An antibody Fv against an HTH psq-type domain

The surface covered by this antibody was mostly helical, with a nonpolar stretch of leucine, valine and phenylalanine, several exposed aromatic rings, and both acidic and basic patches. It belonged to an HTH psq-type domain-containing protein from Bacillaceae. All structures and outcomes here were predicted by a model, and none was tested experimentally.

The target sequence was: MNLKYDWEQAERYFIGSGEESGLTLKDTSEQFNIPYQTVRRYAAAHKWHSRRYRAWIKKKHGMEFEDHLKALHDEVMNGG

The starting antibody was: VH: EVTLKESGPALVKPTQTLTLTCTFSGFSLSTRGVGVGWIRQPPGKALEWLANIFWDDDKYYNPSLKNRLTISKDTSKNQVVLTMTNMDPVDTATYYCARLLLRVMYVWGQGTMVTVSS VL: DIQMTQSPSSLSASVGDRVTITCLASEDIDIFLAWYQQKPGKAPKLLIYAVDYLGSGVPSRFSGSGSGTDYTLTISSLQPEDFATYYCQQGVYPPLTFGGGTKVEIK

A model of the two together, with the target as the first chain:
Amino acid sequence: MNLKYDWEQAERYFIGSGEESGLTLKDTSEQFNIPYQTVRRYAAAHKWHSRRYRAWIKKKHGMEFEDHLKALHDEVMNGG
Amino acid sequence: EVTLKESGPALVKPTQTLTLTCTFSGFSLSTRGVGVGWIRQPPGKALEWLANIFWDDDKYYNPSLKNRLTISKDTSKNQVVLTMTNMDPVDTATYYCARLLLRVMYVWGQGTMVTVSS
Amino acid sequence: DIQMTQSPSSLSASVGDRVTITCLASEDIDIFLAWYQQKPGKAPKLLIYAVDYLGSGVPSRFSGSGSGTDYTLTISSLQPEDFATYYCQQGVYPPLTFGGGTKVEIK
């Protein structure tokens, strides 16, 4: 745990905002007073974009990411 | 065989509204997760994503163009329609529609060239 | 926006050469990386999706690799039909963005 910054709240803010919010890493940097490059490194290391998108897929499509990826594979091989 | 074909005017004048139709066969837009997207390519330049519409009618637009773009579908006609307002010469490009899942464009139409000039 | 930077912008190589094209993302894009091949006057064609899965009918001489922000397309033995422009594309976060392209010319 990085005691200098409240990463748990920052992460909850970004990932919990949902894909459609348009909320950015720069917005998160400003909200939590964390340097932007520091947020970018932490977000990359902790897969914030991927985790937010996967959560949104589950919410909007009713599928786990892995099932959705299997569907893509089937569509690529059978539909195209 | 899955196919998509773009149709619309080859020439529009500045300020006019462009309407492009993507007609497809060999698949349905009712399949969960599937969408159709529009991508354009100015002559000699890179690809630019414009908009997506999905089986559940969710719509996503490139934010740099969102006030100019409208995407819709007619599942019974196997068509997706893109409308782009206030055309400018910088919008001259080949416009493609593509079938997609997980934001991967895995089948593309042949493209249609749209020239914007006086 | 996630910026995709491809290198090189162009290259010339001989039939049989190993060709490597690099795509650098401005932010982590995880598995959400695809490659497209476009021949002159033609629509793009899906080559690779999810970093390393081959598209339909794509020869095994094509492969993809990478993670995080650094991704690579490799052609293990260049063929004359591989003359094309190659684009990477991220799909993790809208707007969906493409690299500037890499034009591959046969010597």

Numbering ran sequentially along each chain. Antibody residues are marked VH or VL, and unmarked residues are the target's. Each mutant was built on the best design so far, the reference, and compared with it.

The first mutant combined Y to S at position 49 and G to I at position 55, both in VL, and it ranked worse. VL Y49, a framework residue, had rested against L72, H73 and V76 and hydrogen-bonded to H73. Serine only grazed L69, and the isoleucine in CDR-L2 found no lasting partner. The antibody shifted, and VH R99 lost its salt bridge to E75.

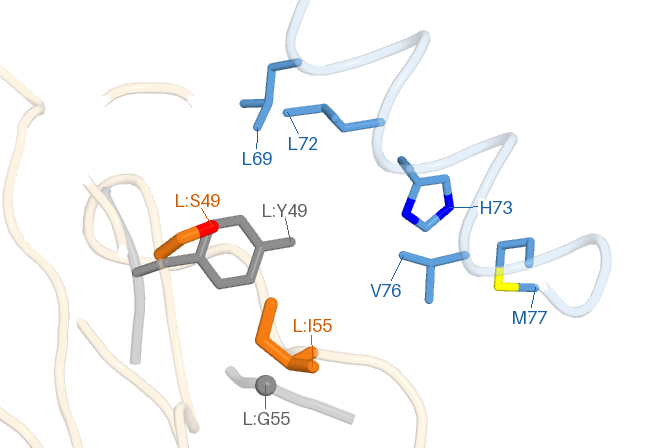
VL Y to S at 49 and G to I at 55 near L72, H73 and V76, with old side chains gray, new ones orange and target residues blue. In every panel, a dashed line is a polar contact in that particular model; the discussion ignores those that don't recur across predictions.

Changing I to F at position 31 of VL left the ranking about the same. In CDR-L1, the larger side chain kept the contact with F65 and also reached R54, but neighboring VL D30 lost its salt bridge to K47. Gain and loss may have cancelled, and the edit was not kept.

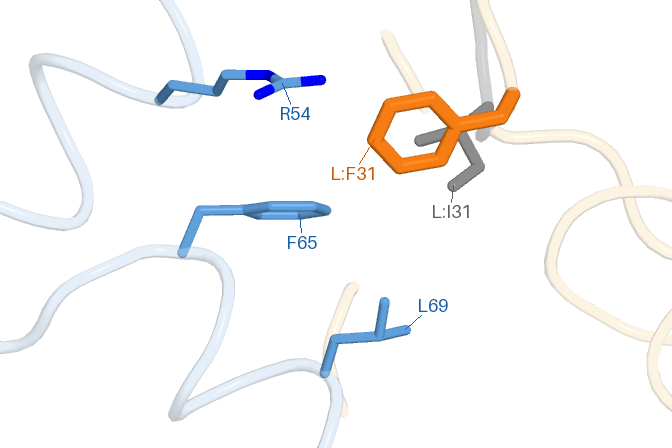
VL I to F at 31, with R54, F65 and L69.

Next came W to Y at position 55 and R to N at position 99, both in VH. By the model, this mutant was far less likely to bind. The CDR-H2 tryptophan had leaned on H61, and the CDR-H3 arginine had formed a salt bridge with E75, which neutral asparagine could not do. The mutant could not be placed reliably on the target, so there were no new contacts to interpret.

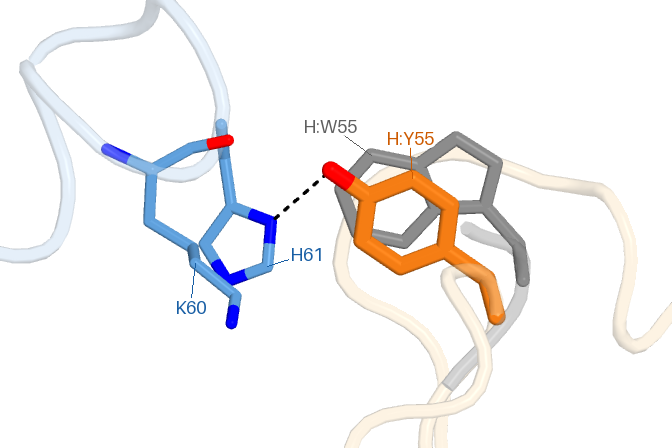
VH W to Y at 55, with K60 and H61.

Pairing W to N at position 55 with Y to H at position 106, again in VH, was expected to reduce affinity. Asparagine gave up the tryptophan's contact with H61. Histidine in CDR-H3 still touched V76 but lost the tyrosine's packing and hydrogen bond with E75. Both edits shrank an aromatic side chain at the interface, and either could have been responsible.

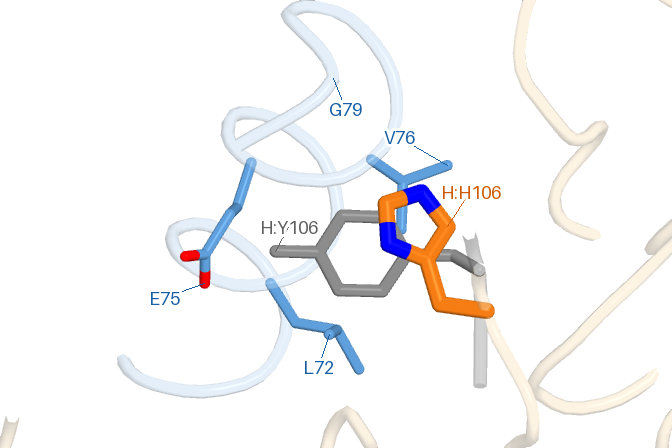
VH Y to H at 106, with L72, E75, V76 and G79.

A mutant with G to Y at position 33 of VH and G to I at position 55 of VL was inferior by the score. The CDR-H1 tyrosine lay against H61 and H68, which glycine had only brushed, but adjacent VH R32 lost both M63 and its hydrogen bond to the H61 backbone. The isoleucine again made no stable contact. The added bulk may have disturbed more than it supplied.

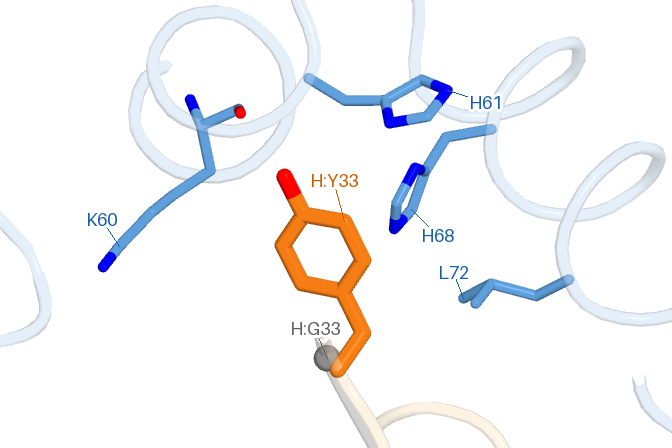
VH G to Y at 33 near H61 and H68, with the old antibody laid onto the new pose.

The single edit R to Y at position 103 of VH was expected to hurt. This CDR-H3 arginine had touched Y53 and formed a salt bridge with E19. Tyrosine kept Y53 but offered E19 nothing here, which probably mattered. The salt bridge from VL D30 to K47 also disappeared.

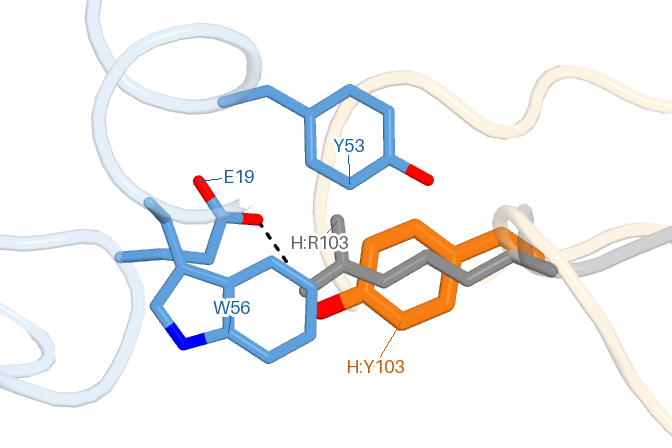
VH R to Y at 103, with E19, Y53 and W56.

In VL, D to N at position 30 together with F to H at position 32 made little difference to the ranking and was not retained. Asparagine still touched S50 but lost the aspartate's hydrogen bond to it, along with salt bridges to K47 and R54. Histidine preserved the ring contacts with S50, Y53 and F65 and added its own hydrogen bond to S50, perhaps compensating.

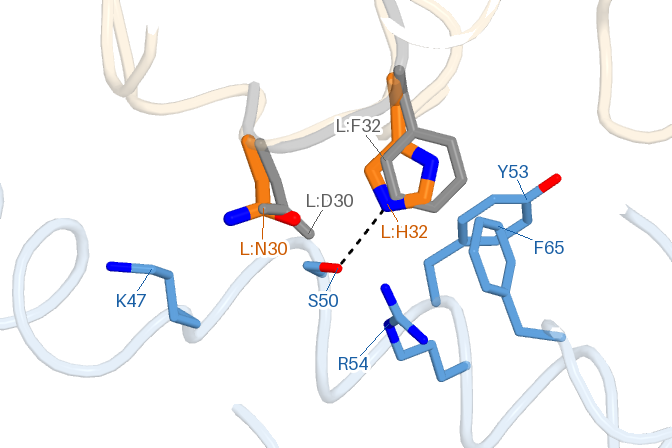
VL D to N at 30 and F to H at 32, with K47, S50, Y53, R54 and F65.

On its own, Y to S at position 49 of VL ranked worse. The broad contact across L72, H73 and V76 dwindled to a faint touch on H73, the antibody shifted again, and VH R99 again parted from E75. This suggested that the large framework ring helped seat the antibody on that helix.

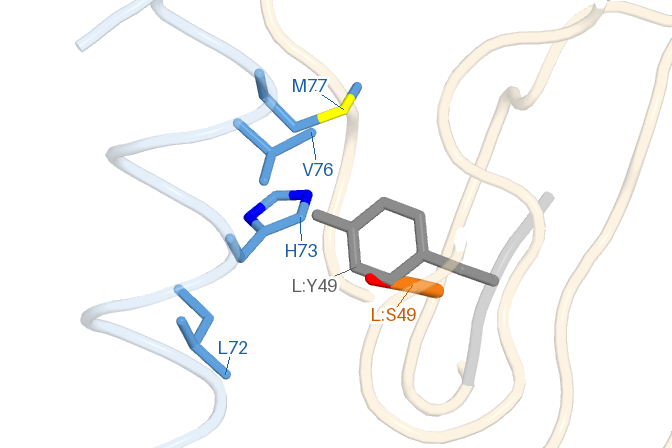
VL Y to S at 49, with L72, H73, V76 and M77.

The starting design then received L to Y at position 101 of VH and Y to S at position 93 of VL. The pair was expected to enhance affinity, and this mutant became the reference. In CDR-H3, tyrosine kept the leucine's contacts with A71 and L72, reached E75, and hydrogen-bonded to H68 where leucine had only packed. A ring with a polar tip plausibly suited this mixed surface. Serine in CDR-L3 still touched H49, and the two contributions could not be separated.

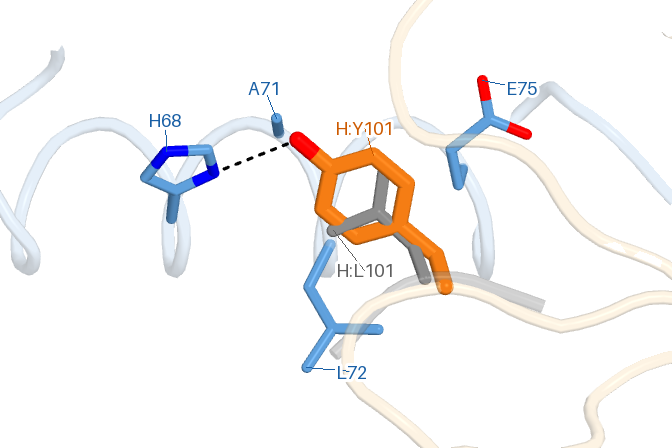
VH L to Y at 101, with H68, A71, L72 and E75.

With V to N at position 92 of VL, the model judged binding less likely. The CDR-L3 valine had touched H49 and S50, whereas asparagine held only S50. VL I2 also lost H49, although VL S93 gained a hydrogen bond to it. A compact nonpolar side chain seemed the better fit here.

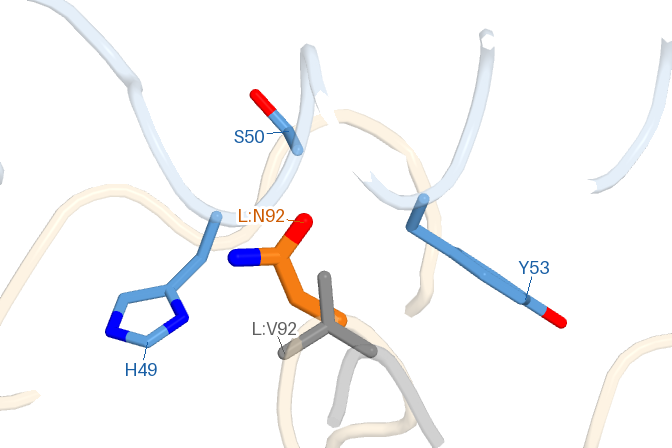
VL V to N at 92, with H49, S50 and Y53.

Combining L to G at position 102 of VH with the reversion S to Y at position 93 of VL gave a near tie, so the reference stayed. The CDR-H3 leucine had met I57, H68 and L72, while glycine merely skimmed Y53. Either residue at VL position 93 touched H49. The contacts did not explain why losing so much packing cost so little.

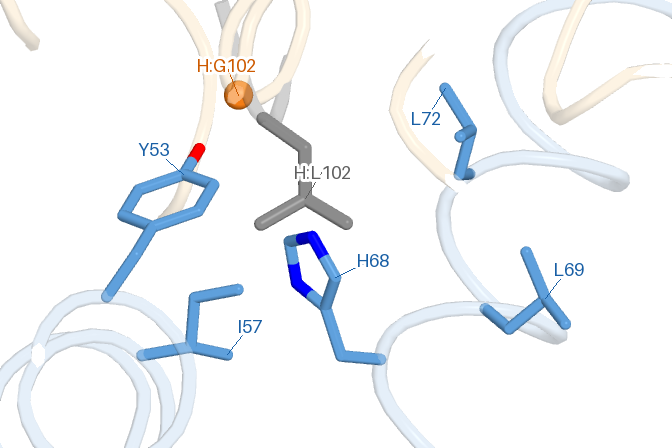
VH L to G at 102, with Y53, I57, H68 and L72.

The same L to G at position 102 of VH, now with F to L at position 32 of VL, was superior by the score, and both edits entered the reference. Glycine only brushed W56, H61 and H68, and VL L32 kept Y53 and F65 while releasing S50. The gains lay elsewhere: VH F54 met W56 and K60, and VH R32 hydrogen-bonded to the H61 backbone, though VH Y101 lost its hydrogen bond to H68. Smaller side chains may have let the surrounding loops settle differently, but neither edit was tested alone.

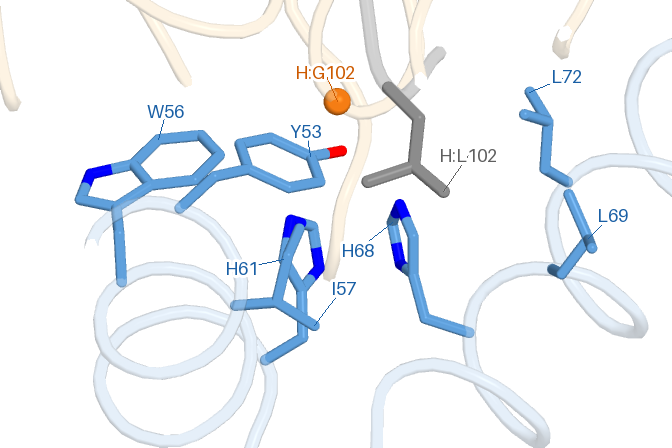
VH L to G at 102, with W56, I57, H61, H68 and L72.

Exchanging S to T at position 93 of VL was expected neither to help nor to hurt. Serine by now hydrogen-bonded to R52. Threonine kept that bond, added another to E19 and touched H49, yet the extra contacts brought no evident advantage, and serine remained.

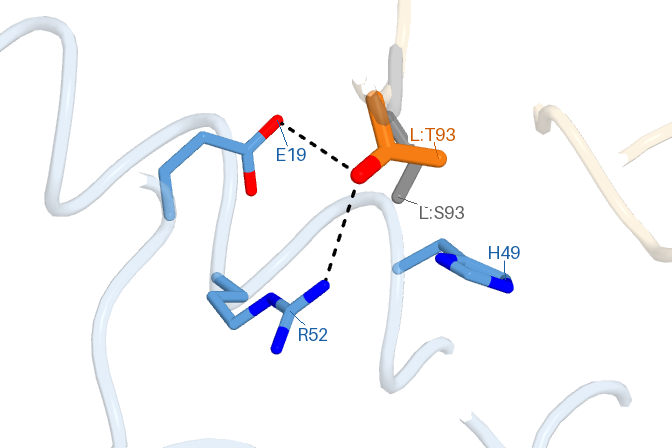
VL S to T at 93, with E19, H49 and R52.

When R to Y at position 103 of VH was applied to this reference, it ranked better and was carried forward. Tyrosine kept the arginine's contacts with Y53 and W56, and replaced the salt bridge to E19 with a hydrogen bond and packing. VL D30 also gained a salt bridge to R54. In the starting design, the same tyrosine had reached only Y53 and ranked worse. The intervening edits, two of them immediately before it in the loop, had probably positioned the ring to engage E19 and W56 as well.

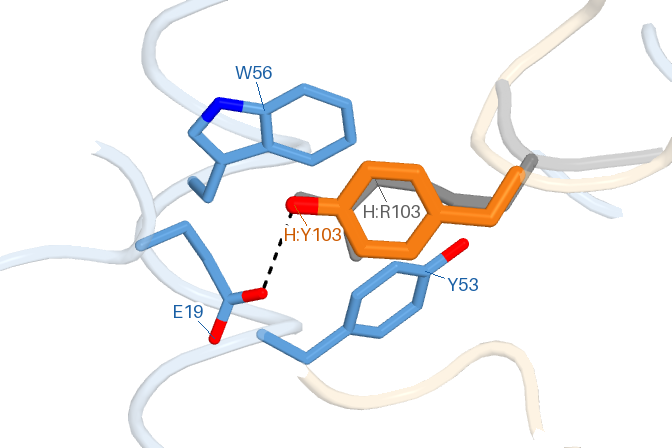
VH R to Y at 103, with E19, Y53 and W56.

Two VL edits, G to L at position 55 and V to Q at position 92, were together expected to reduce affinity sharply. Leucine rested on V76, which glycine had hardly reached, while glutamine kept H49 but lost the valine's contact with Y53. Contacts from VH V2 to G79, VL I2 to H49 and VL D30 to K47 also fell away. A polar replacement for valine may again have fitted poorly, but these changes did not fully account for so large a drop.

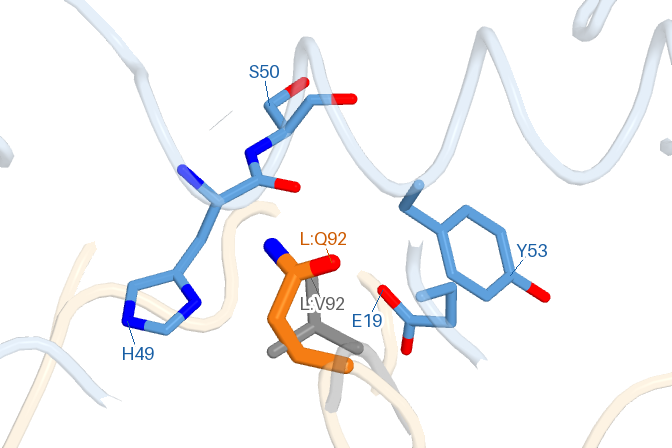
VL V to Q at 92, with E19, H49, S50 and Y53.

The best design therefore carried Y101, G102 and Y103 in VH, with L32 and S93 in VL. It ranked far better than the start, and its interface was predicted with confidence.

Its sequence was: VH: EVTLKESGPALVKPTQTLTLTCTFSGFSLSTRGVGVGWIRQPPGKALEWLANIFWDDDKYYNPSLKNRLTISKDTSKNQVVLTMTNMDPVDTATYYCARLYGYVMYVWGQGTMVTVSS VL: DIQMTQSPSSLSASVGDRVTITCLASEDIDILLAWYQQKPGKAPKLLIYAVDYLGSGVPSRFSGSGSGTDYTLTISSLQPEDFATYYCQQGVSPPLTFGGGTKVEIK

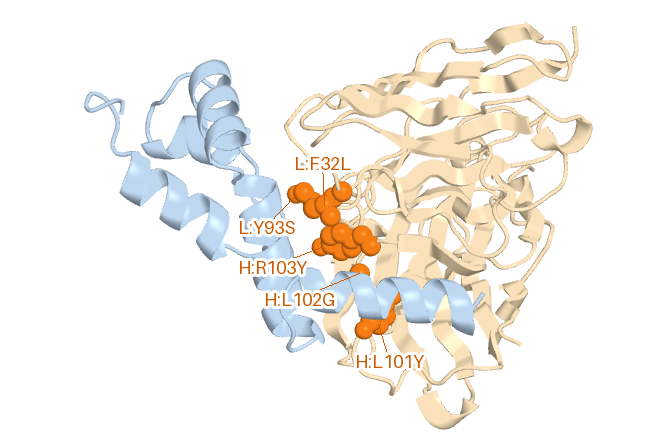
The final complex, with the target pale blue, the antibody pale orange and the side chains that differ from the start as orange spheres.

What the predictions favored against this target was an interface carried by tyrosines that combined packing with, in most cases, a hydrogen bond: VL Y49 across L72, H73 and V76, VH Y101 from H68 to E75, VH Y106 at E75 and V76, and VH Y103 among E19, Y53 and W56. VH Y103 was favored only after the other edits, including the smaller VH G102 and VL L32, were in place. Around these, the best design kept complementary charges, with VH R99 facing E75, VH D56 and VH D58 facing K60, and VL D28 and VL D30 facing K47 and R54, although one mutant tolerated a neutral residue at VL position 30.

The predictions also favored keeping a compact nonpolar valine at VL position 92 and, on the weaker evidence of paired edits, tryptophan at VH position 55 and glycine at VL position 55. They argued against shrinking VL Y49, placing an amide at VL position 92, or changing VH position 103 in a way that abandoned E19.